Q: The target is a putative endonuclease from Marinoscillum furvescens, or possibly one domain of it: MKGGYVYIITNKNNTVLYTGVTSNLYARINQHRDGVNPGFTKRYNCKKLVYWEFLETITSAIHREKRLKKYTRLMKENLINQMNPEWDDLYDSIEEMQ

The starting binder is a nanobody: QVQLVESGGGLVQAGGSLRLSCAASGYTSSIRVMGWFRQAPGKEREGVAAMDSVTGGTLYADSVKGRFTISRDKGKNTVYLQMDSLKPEDTATYYCAAFAKDSSGRYRFHWGQGTQVTVSS

Co-folded model of the target and the binder:
């Protein structure tokens, strides 16, 4: 399914959080997992998808992402814990959405 | 574990309307997304519509946008798919799906048994 997705990825040890937005969650998470894009997520090896949500339009998702980027670490952890308290990698489940 | 029961399928003339229902039961507190997929004979299963349980956000396949509406019953774990202006191309088995935890605590999609929608020209 396509739409506006807001997501949080982390490293193996759950110590570094990255918030992103995309119109194609599966493709974007594959790019993070492959490590092909330079920048923060490659530098800190952020490959584990621990949270995502969708909104009807990419514009709404961009707005939501800007708000989430202002969240403290604790606020992001609370958000993740509501959906994914075990901090499992959600990649396999979004693959089923394809 | 989550269990899904679809209803509302049937035979309808082109241009007609049909409303599908999907009731979720069992461990419903973990449901993050509910939605509809469809599969026509000889074709791959495709997403039709979905609703994010937390944000209320909706998504539609381009082929149904403007004709189908997903909605949710207040206080219940039931979603509906209102299908208007139906075309023969909409003929398929329609499956309810929920993104939720399984018995091992892992998120995955859970599927109903499907309901047939047939649109005659």
């Amino acid at each position: 399914m396509k739409g506006g997705y807001v997501y949080i990825i982390t490293n193996k040890n759950n110590t570094v959080l990255y918030t992103g937005v995309t119109s194609n969650l599966y493709a974007r998470i594959n790019q993070h997992r492959d490590g092909v894009n330079p920048g923060f997520t490659k530098r800190y090896n952020c490959k584990k998808l621990v949270y995502w949500e969708f909104l009807e339009t990419i514009t709404s998702a961009i707005h939501r992402e800007k708000r989430l980027k202002k969240y403290t670490r604790l606020m992001k952890e609370n958000l993740i814990n509501q959906m994914n308290p075990e901090w499992d990698d959600l990649y396999d489940s979004i693959e089923e959405m394809q | 574990q989550v269990q899904l029961v679809e209803s509302g399928g049937g035979l309808v003339q082109a241009g007609g309307s049909l409303r599908l229902s999907c009731a979720a039961s069992g461990y419903t507190s973990s449901i993050r997304v509910m939605g509809w997929f469809r599969q026509a004979p000889g074709k791959e299963r495709e997403g039709v519509a979905a609703m994010d349980s937390v944000t209320g956000g909706t998504l539609y396949a381009d082929s149904v946008k403007g004709r189908f509406t997903i909605s949710r019953d207040k206080g219940k774990n039931t979603v509906y798919l209102q299908m208007d202006s139906l075309k023969p191309e909409d003929t398929a088995t329609y499956y309810c799906a929920a993104f939720a935890k399984d018995s091992s605590g892992r998120y995955r999609f859970h599927w109903g048994q499907g309901t047939q929608v047939t649109v005659s020209s």

Where does it sit?

A: Against a target strand bearing Tyr51, Trp52 and Phe54, and helices bearing Met83, Leu90 and Glu96. Every structure and outcome here is computed, not measured. Numbering is sequential, not by antibody convention. Replaced residues are the binder's, and those they touch are the target's. The parent is the best design so far.

Q: The first trial puts tryptophan in place of Arg32 in CDR1, and asparagine in place of Asp52 in CDR2. Arg32 hydrogen-bonds to Tyr51 and Trp52's backbone and touches Met83; Asp52 hydrogen-bonds to Phe54's backbone. Where does the variant land?

A: Far above the start in predicted binding, so it becomes the parent. Those hydrogen bonds go, but Trp32 spans Tyr51, Met83, Asn84 and Leu90, while Asn52 stays against Phe54. A broad ring plausibly suits that largely hydrophobic patch, though either replacement could contribute.

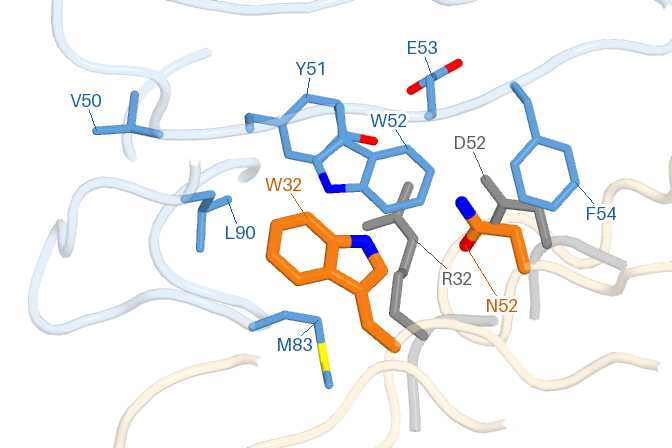
Replacements at 32 and 52 near target Tyr51, Phe54 and Met83, with old side chains gray, new ones orange and target residues blue. Only one of the repeated predictions is pictured each time, with dashes for its possible hydrogen bonds; a bond that most other predictions lack is treated as absent in the text.

Q: Would tyrosine in place of both Trp32 and Ser29, which grazes Met83, be a step backward?

A: Yes, predicted binding worsens sharply. Tyr29 finds no lasting partner. Tyr32 hydrogen-bonds to Trp52's backbone but loses Tyr51, Asn84 and Leu90, perhaps because its ring is smaller.

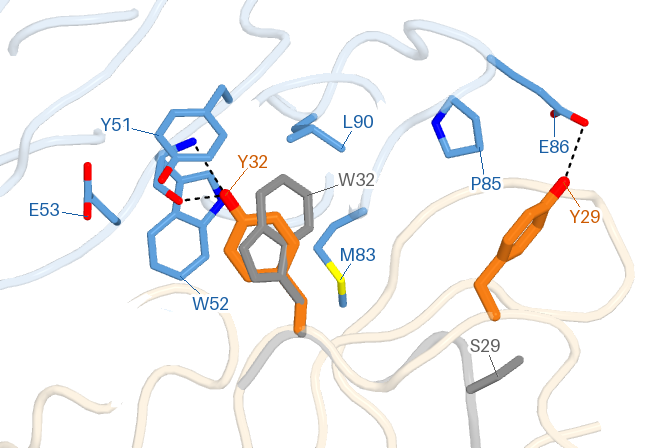
Tyrosines at 29 and 32, with target Tyr51, Trp52 and Met83.

Q: Is binding lost with histidine in place of Asn52, beside Phe54, and glutamate in place of Thr55, beside Glu53?

A: Yes, it is predicted to decline steeply. His52 hydrogen-bonds to Trp52's backbone and Glu55 pairs with Arg64, but Glu55 also sits near Glu53, where repulsion may outweigh those gains.

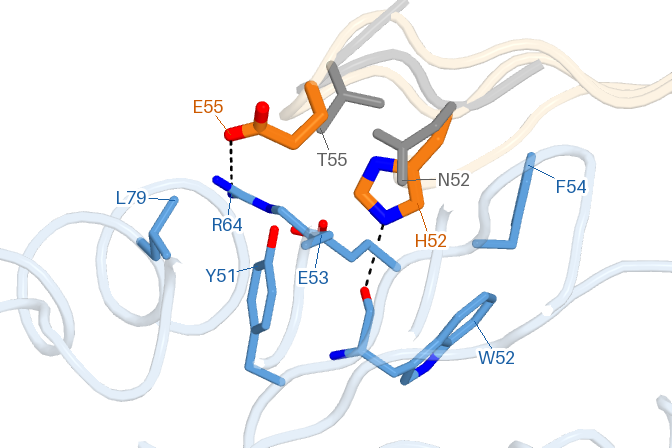
His52 and Glu55 near target Glu53, Phe54 and Arg64.

Q: Next come lysine in place of Trp32 and, in CDR3, arginine in place of Tyr107 and tyrosine in place of Arg108. Tyr107 touches Met83 and Leu90 and hydrogen-bonds to Met83's backbone; Arg108 grazes Ser93 and Glu96. Where does this land?

A: Far below the parent, with no reliable pose predicted. Swapping the rings around Met83 for charges probably suits that patch poorly.

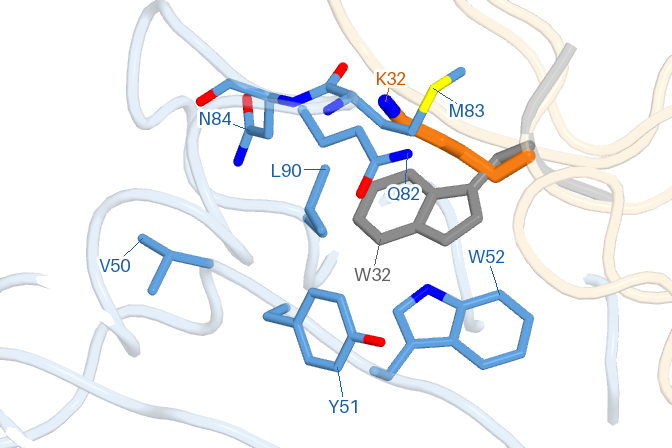
Lys32 laid onto the earlier pose, near target Tyr51, Met83 and Leu90.

Q: Would phenylalanine in place of both Trp32 and Tyr107, with alanine in place of Val33, be a step backward? Val33 rests on Trp52 and Phe54.

A: Yes, a large one in the predictions. Phe32 misses Asn84 and Leu90, Ala33 loses Trp52, and Phe107 loses Met83 and the hydrogen bond. Smaller side chains seem to underfill the site.

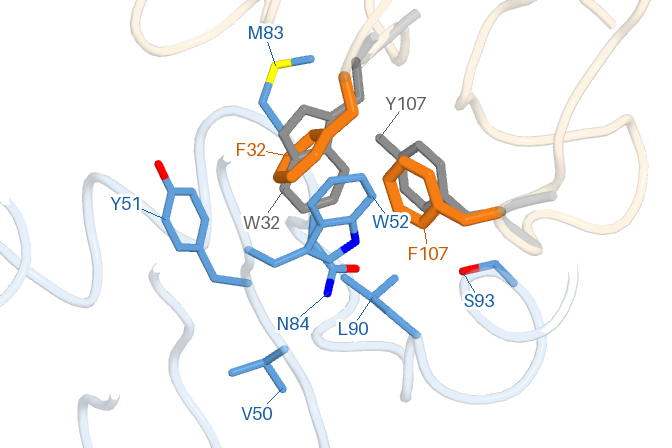
Phe32 and Phe107 around target Met83, Asn84 and Leu90.

Q: Is binding lost with glycine in place of Ser30 and arginine in place of Lys101? Both originals brush Met83, and Lys101 also Glu86.

A: Yes, predicted binding declines. Gly30 still brushes Met83, while Arg101 gains a hydrogen bond to Asn84 and a salt bridge to Asp88, so the contacts don't explain it.

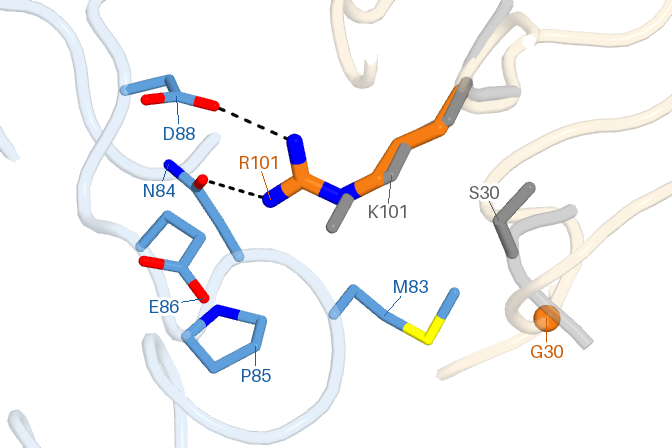
Gly30 and Arg101 near target Met83, Asn84 and Asp88.

Q: Where does serine in place of Asn52, on Phe54, with methionine in place of Val54, on Met83, land?

A: On par in the predictions, so the parent stays. Ser52 keeps Phe54, and Met54 adds Tyr51 and Gln82 without evident benefit.

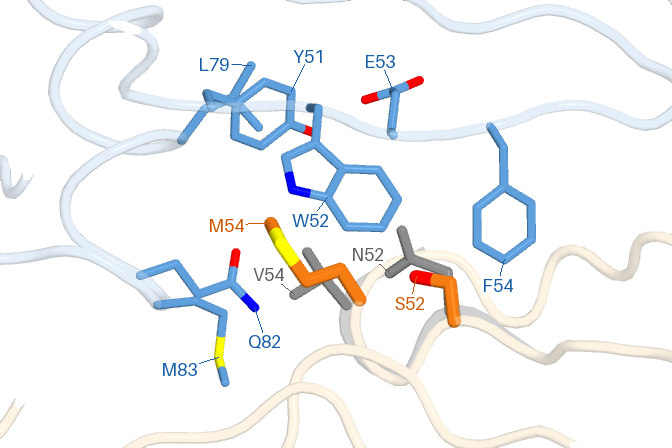
Ser52 and Met54 near target Tyr51, Phe54 and Met83.

Q: Would phenylalanine in place of both Val54 and Tyr107, each touching Met83, be a step backward?

A: Yes, modelled binding worsens. Phe54 on the binder shifts to Leu79 and Gln82, and Phe107 lacks the hydroxyl for hydrogen bonding. Both leave Met83, the likely cost.

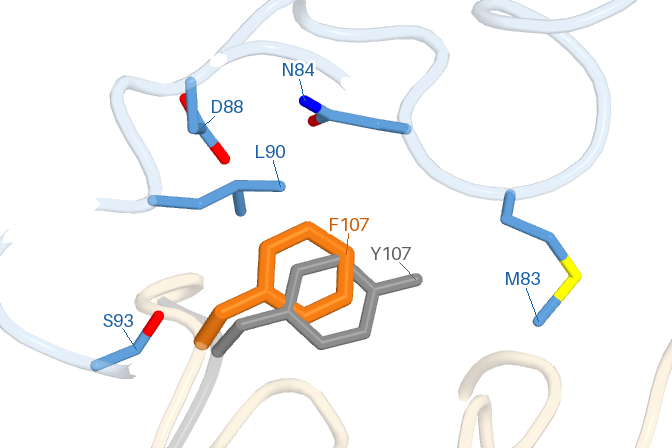
Phe107 near target Met83, Asn84 and Leu90.

Q: Is binding lost with serine in place of Ala50, which touches Met1 and Phe54, and tryptophan in place of Phe99, which touches Trp52 and Ser93?

A: Yes, predicted binding falls sharply, and no dependable pose emerges. Tryptophan may be too bulky there, or serine too polar.

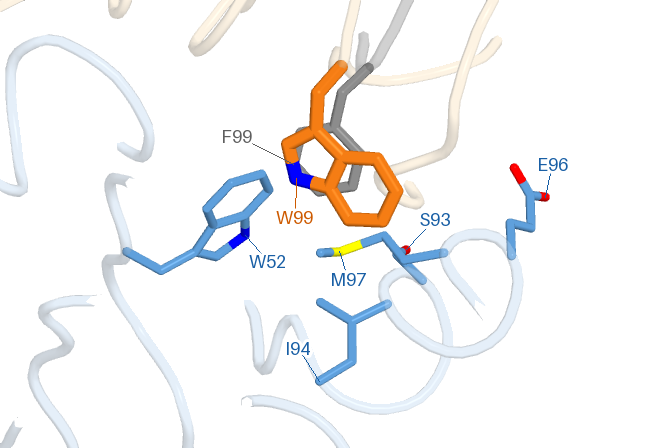
Trp99 near target Trp52, Ser93 and Met97.

Q: Now serine in place of Gly57, methionine in place of Leu59 and isoleucine in place of Phe99. Gly57 grazes Phe54; Leu59 touches Met1, Phe54 and Glu56. Where does this land?

A: Above the parent in the predictions, and all three carry forward. Ser57 and Ile99 keep their predecessors' contacts, while Met59 trades Glu56 for Gly3 and Tyr5. Its flexible chain may fit the target's N-terminus better.

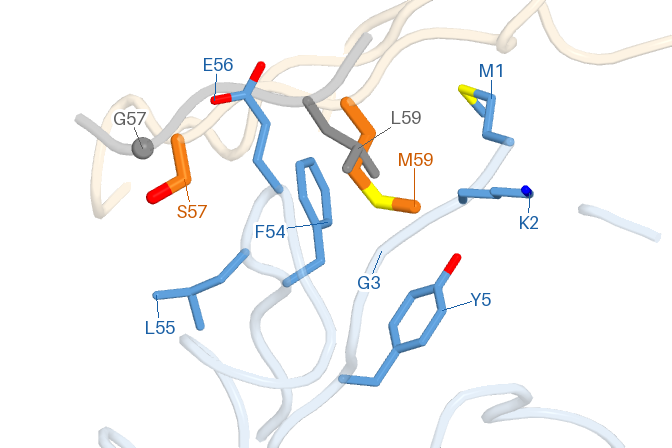
Ser57 and Met59 near target Met1, Tyr5 and Phe54.

Q: Would phenylalanine in place of Trp32, which now also hydrogen-bonds to Trp52's backbone, and leucine in place of Met59 be a step backward?

A: Yes, predicted binding worsens greatly. Phe32 retains only Trp52 and Met83, and Leu59 loses Gly3 and Tyr5. Both appear to lack reach.

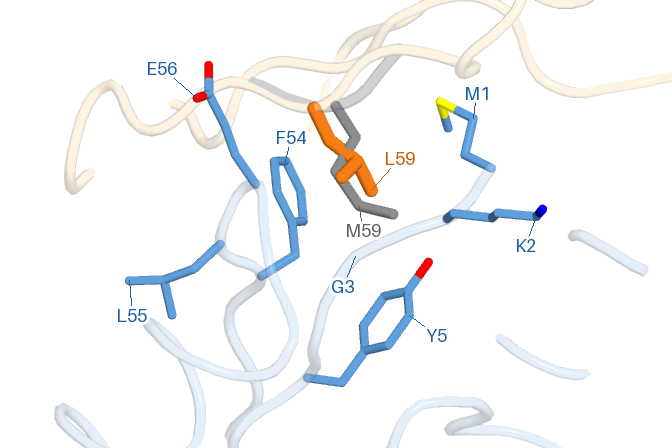
Leu59 near target Met1, Gly3, Tyr5 and Phe54.

Q: Is binding lost with glycine in place of Ser29, which has no stable contact, and methionine in place of Asn52, on Phe54?

A: No, it's gained in the predictions, giving a new parent. Gly29 stays free, while Met52 lies along Trp52, Glu53 and Phe54. Nonpolar packing between those aromatics is a plausible reason.

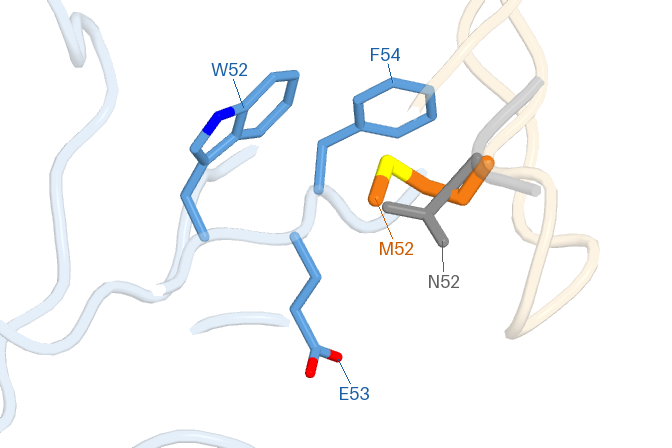
Met52 along target Trp52, Glu53 and Phe54.

Q: Where does arginine in place of Thr58, with aspartate in place of Gly105, land? Thr58 skims Phe54 through Glu56, and Gly105 skims Asp88.

A: Level in predicted binding, so neither is kept. Both still make only glancing contact, which may be why the charges are tolerated.

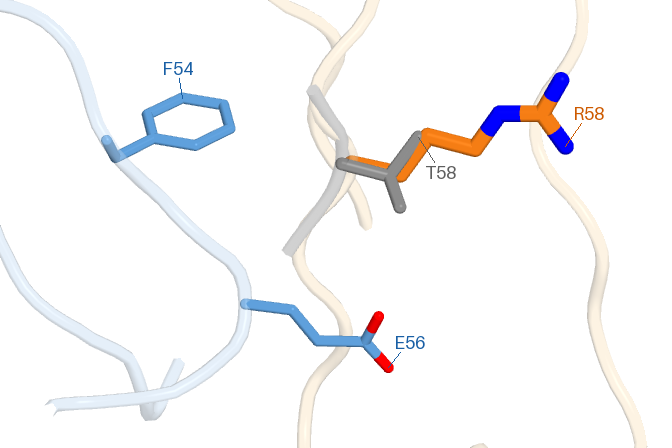
Arg58 near target Phe54 and Glu56.

Q: Would phenylalanine in place of Met59 and alanine in place of Tyr107 be a step backward? Met59 now touches Met1, Lys2, Tyr5 and Phe54; Tyr107 still holds Met83 and Leu90.

A: Yes, a large predicted one. Phe59 keeps only Phe54, and Ala107 merely grazes Leu90 and Ser93. Binder Val33 and Ala50 also lose Phe54, suggesting a wider loosening.

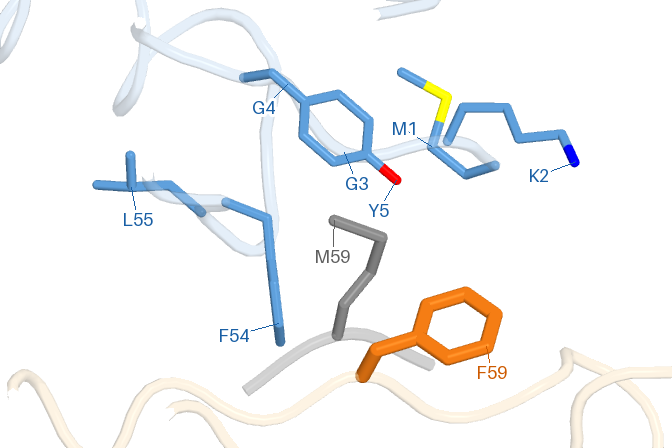
Phe59 near target Met1, Tyr5 and Phe54.

Q: Is binding lost with glutamine in place of Val33, tryptophan in place of Ala50 and glutamate in place of Val54? The first two originals touch Phe54, the third Met83.

A: Yes, modelled binding drops steeply. Trp50 adds Met1 and Met97, but Gln33 loses Phe54, Glu54 leaves Met83 for Gln82, and binder Trp32 loses its hydrogen bond. Crowding or added polarity could be responsible.

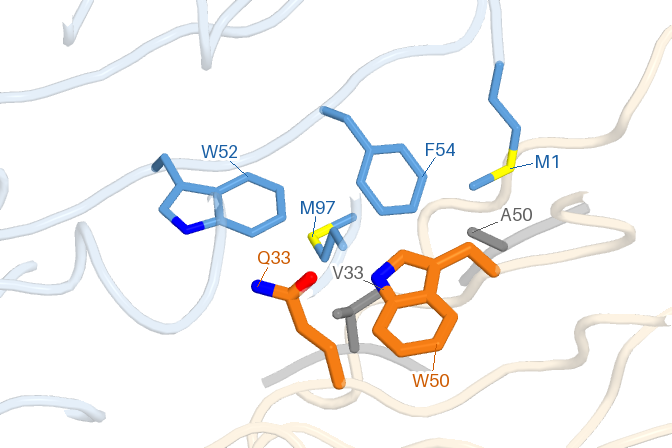
Gln33 and Trp50 near target Trp52, Phe54 and Met97.

Q: Next, aspartate in place of Ala50, valine in place of Ile99 and threonine in place of Tyr107. Ala50 touches Phe54, Ile99 Trp52 and Ser93, and Tyr107 Met83 and Leu90. Where does this land?

A: Far below the parent in the predictions, despite new salt bridges elsewhere. Asp50 puts charge against Phe54, Val99 trades Trp52 for Met97, and Thr107 loses Met83. Salt bridges apparently cannot replace that packing.

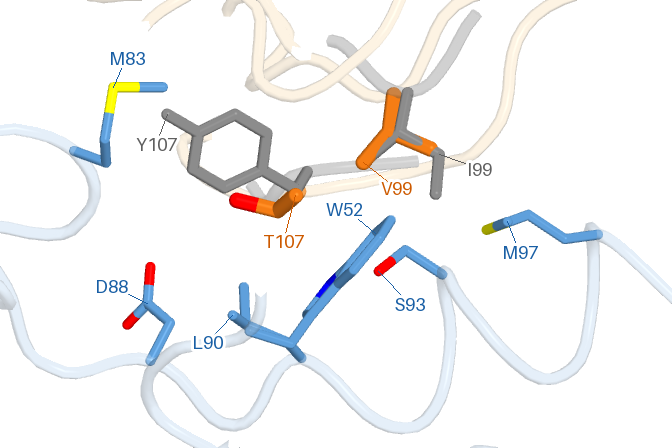
Val99 and Thr107 near target Trp52, Met83 and Leu90.

Q: Would asparagine in place of Met51, which grazes Phe54, and leucine in place of Ile99, on Trp52 and Ser93, be a step backward?

A: Yes, predicted binding worsens greatly. Both keep their contacts, which therefore explain little, though binder Met52 loses target Trp52. Met51 may support the loop from within.

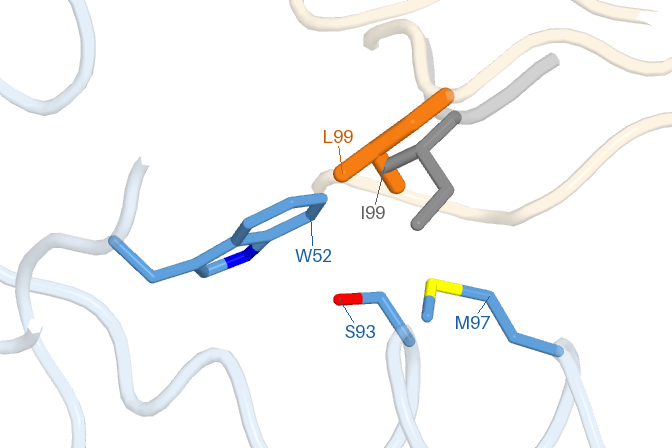
Leu99 near target Trp52, Ser93 and Met97.

Q: Which design is best overall?

A: The one carrying Gly29, Trp32, Met52, Ser57, Met59 and Ile99, predicted to bind far better than the start, with a confidently modelled interface: QVQLVESGGGLVQAGGSLRLSCAASGYTGSIWVMGWFRQAPGKEREGVAAMMSVTGSTMYADSVKGRFTISRDKGKNTVYLQMDSLKPEDTATYYCAAIAKDSSGRYRFHWGQGTQVTVSS

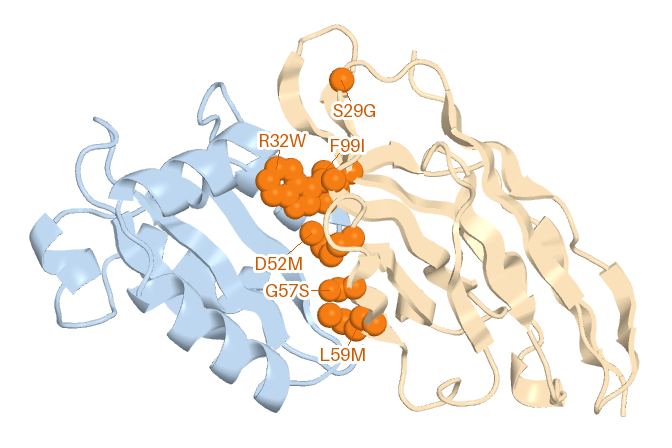
The final complex, target pale blue and binder pale orange, with changed side chains as orange spheres.

Q: What does this target want from a binder?

A: The predictions favor broad nonpolar packing secured by backbone hydrogen bonds, though replacements always came in groups, leaving individual credit uncertain. Around target Met83 and Leu90, they favor tryptophan at binder position 32, tyrosine at 107 and valine or methionine at 54. Around target Trp52 and Phe54, they favor compact Val33, Ala50 and Ile99, with flexible methionines at 52 and 59. Binder Phe109, never varied, holds target Glu96 and Met97.

They disfavor smaller rings at binder 32, losing the tyrosine at 107, bulk or polarity at 50, acid beside target Glu53, and trading hydrophobic contact for peripheral salt bridges.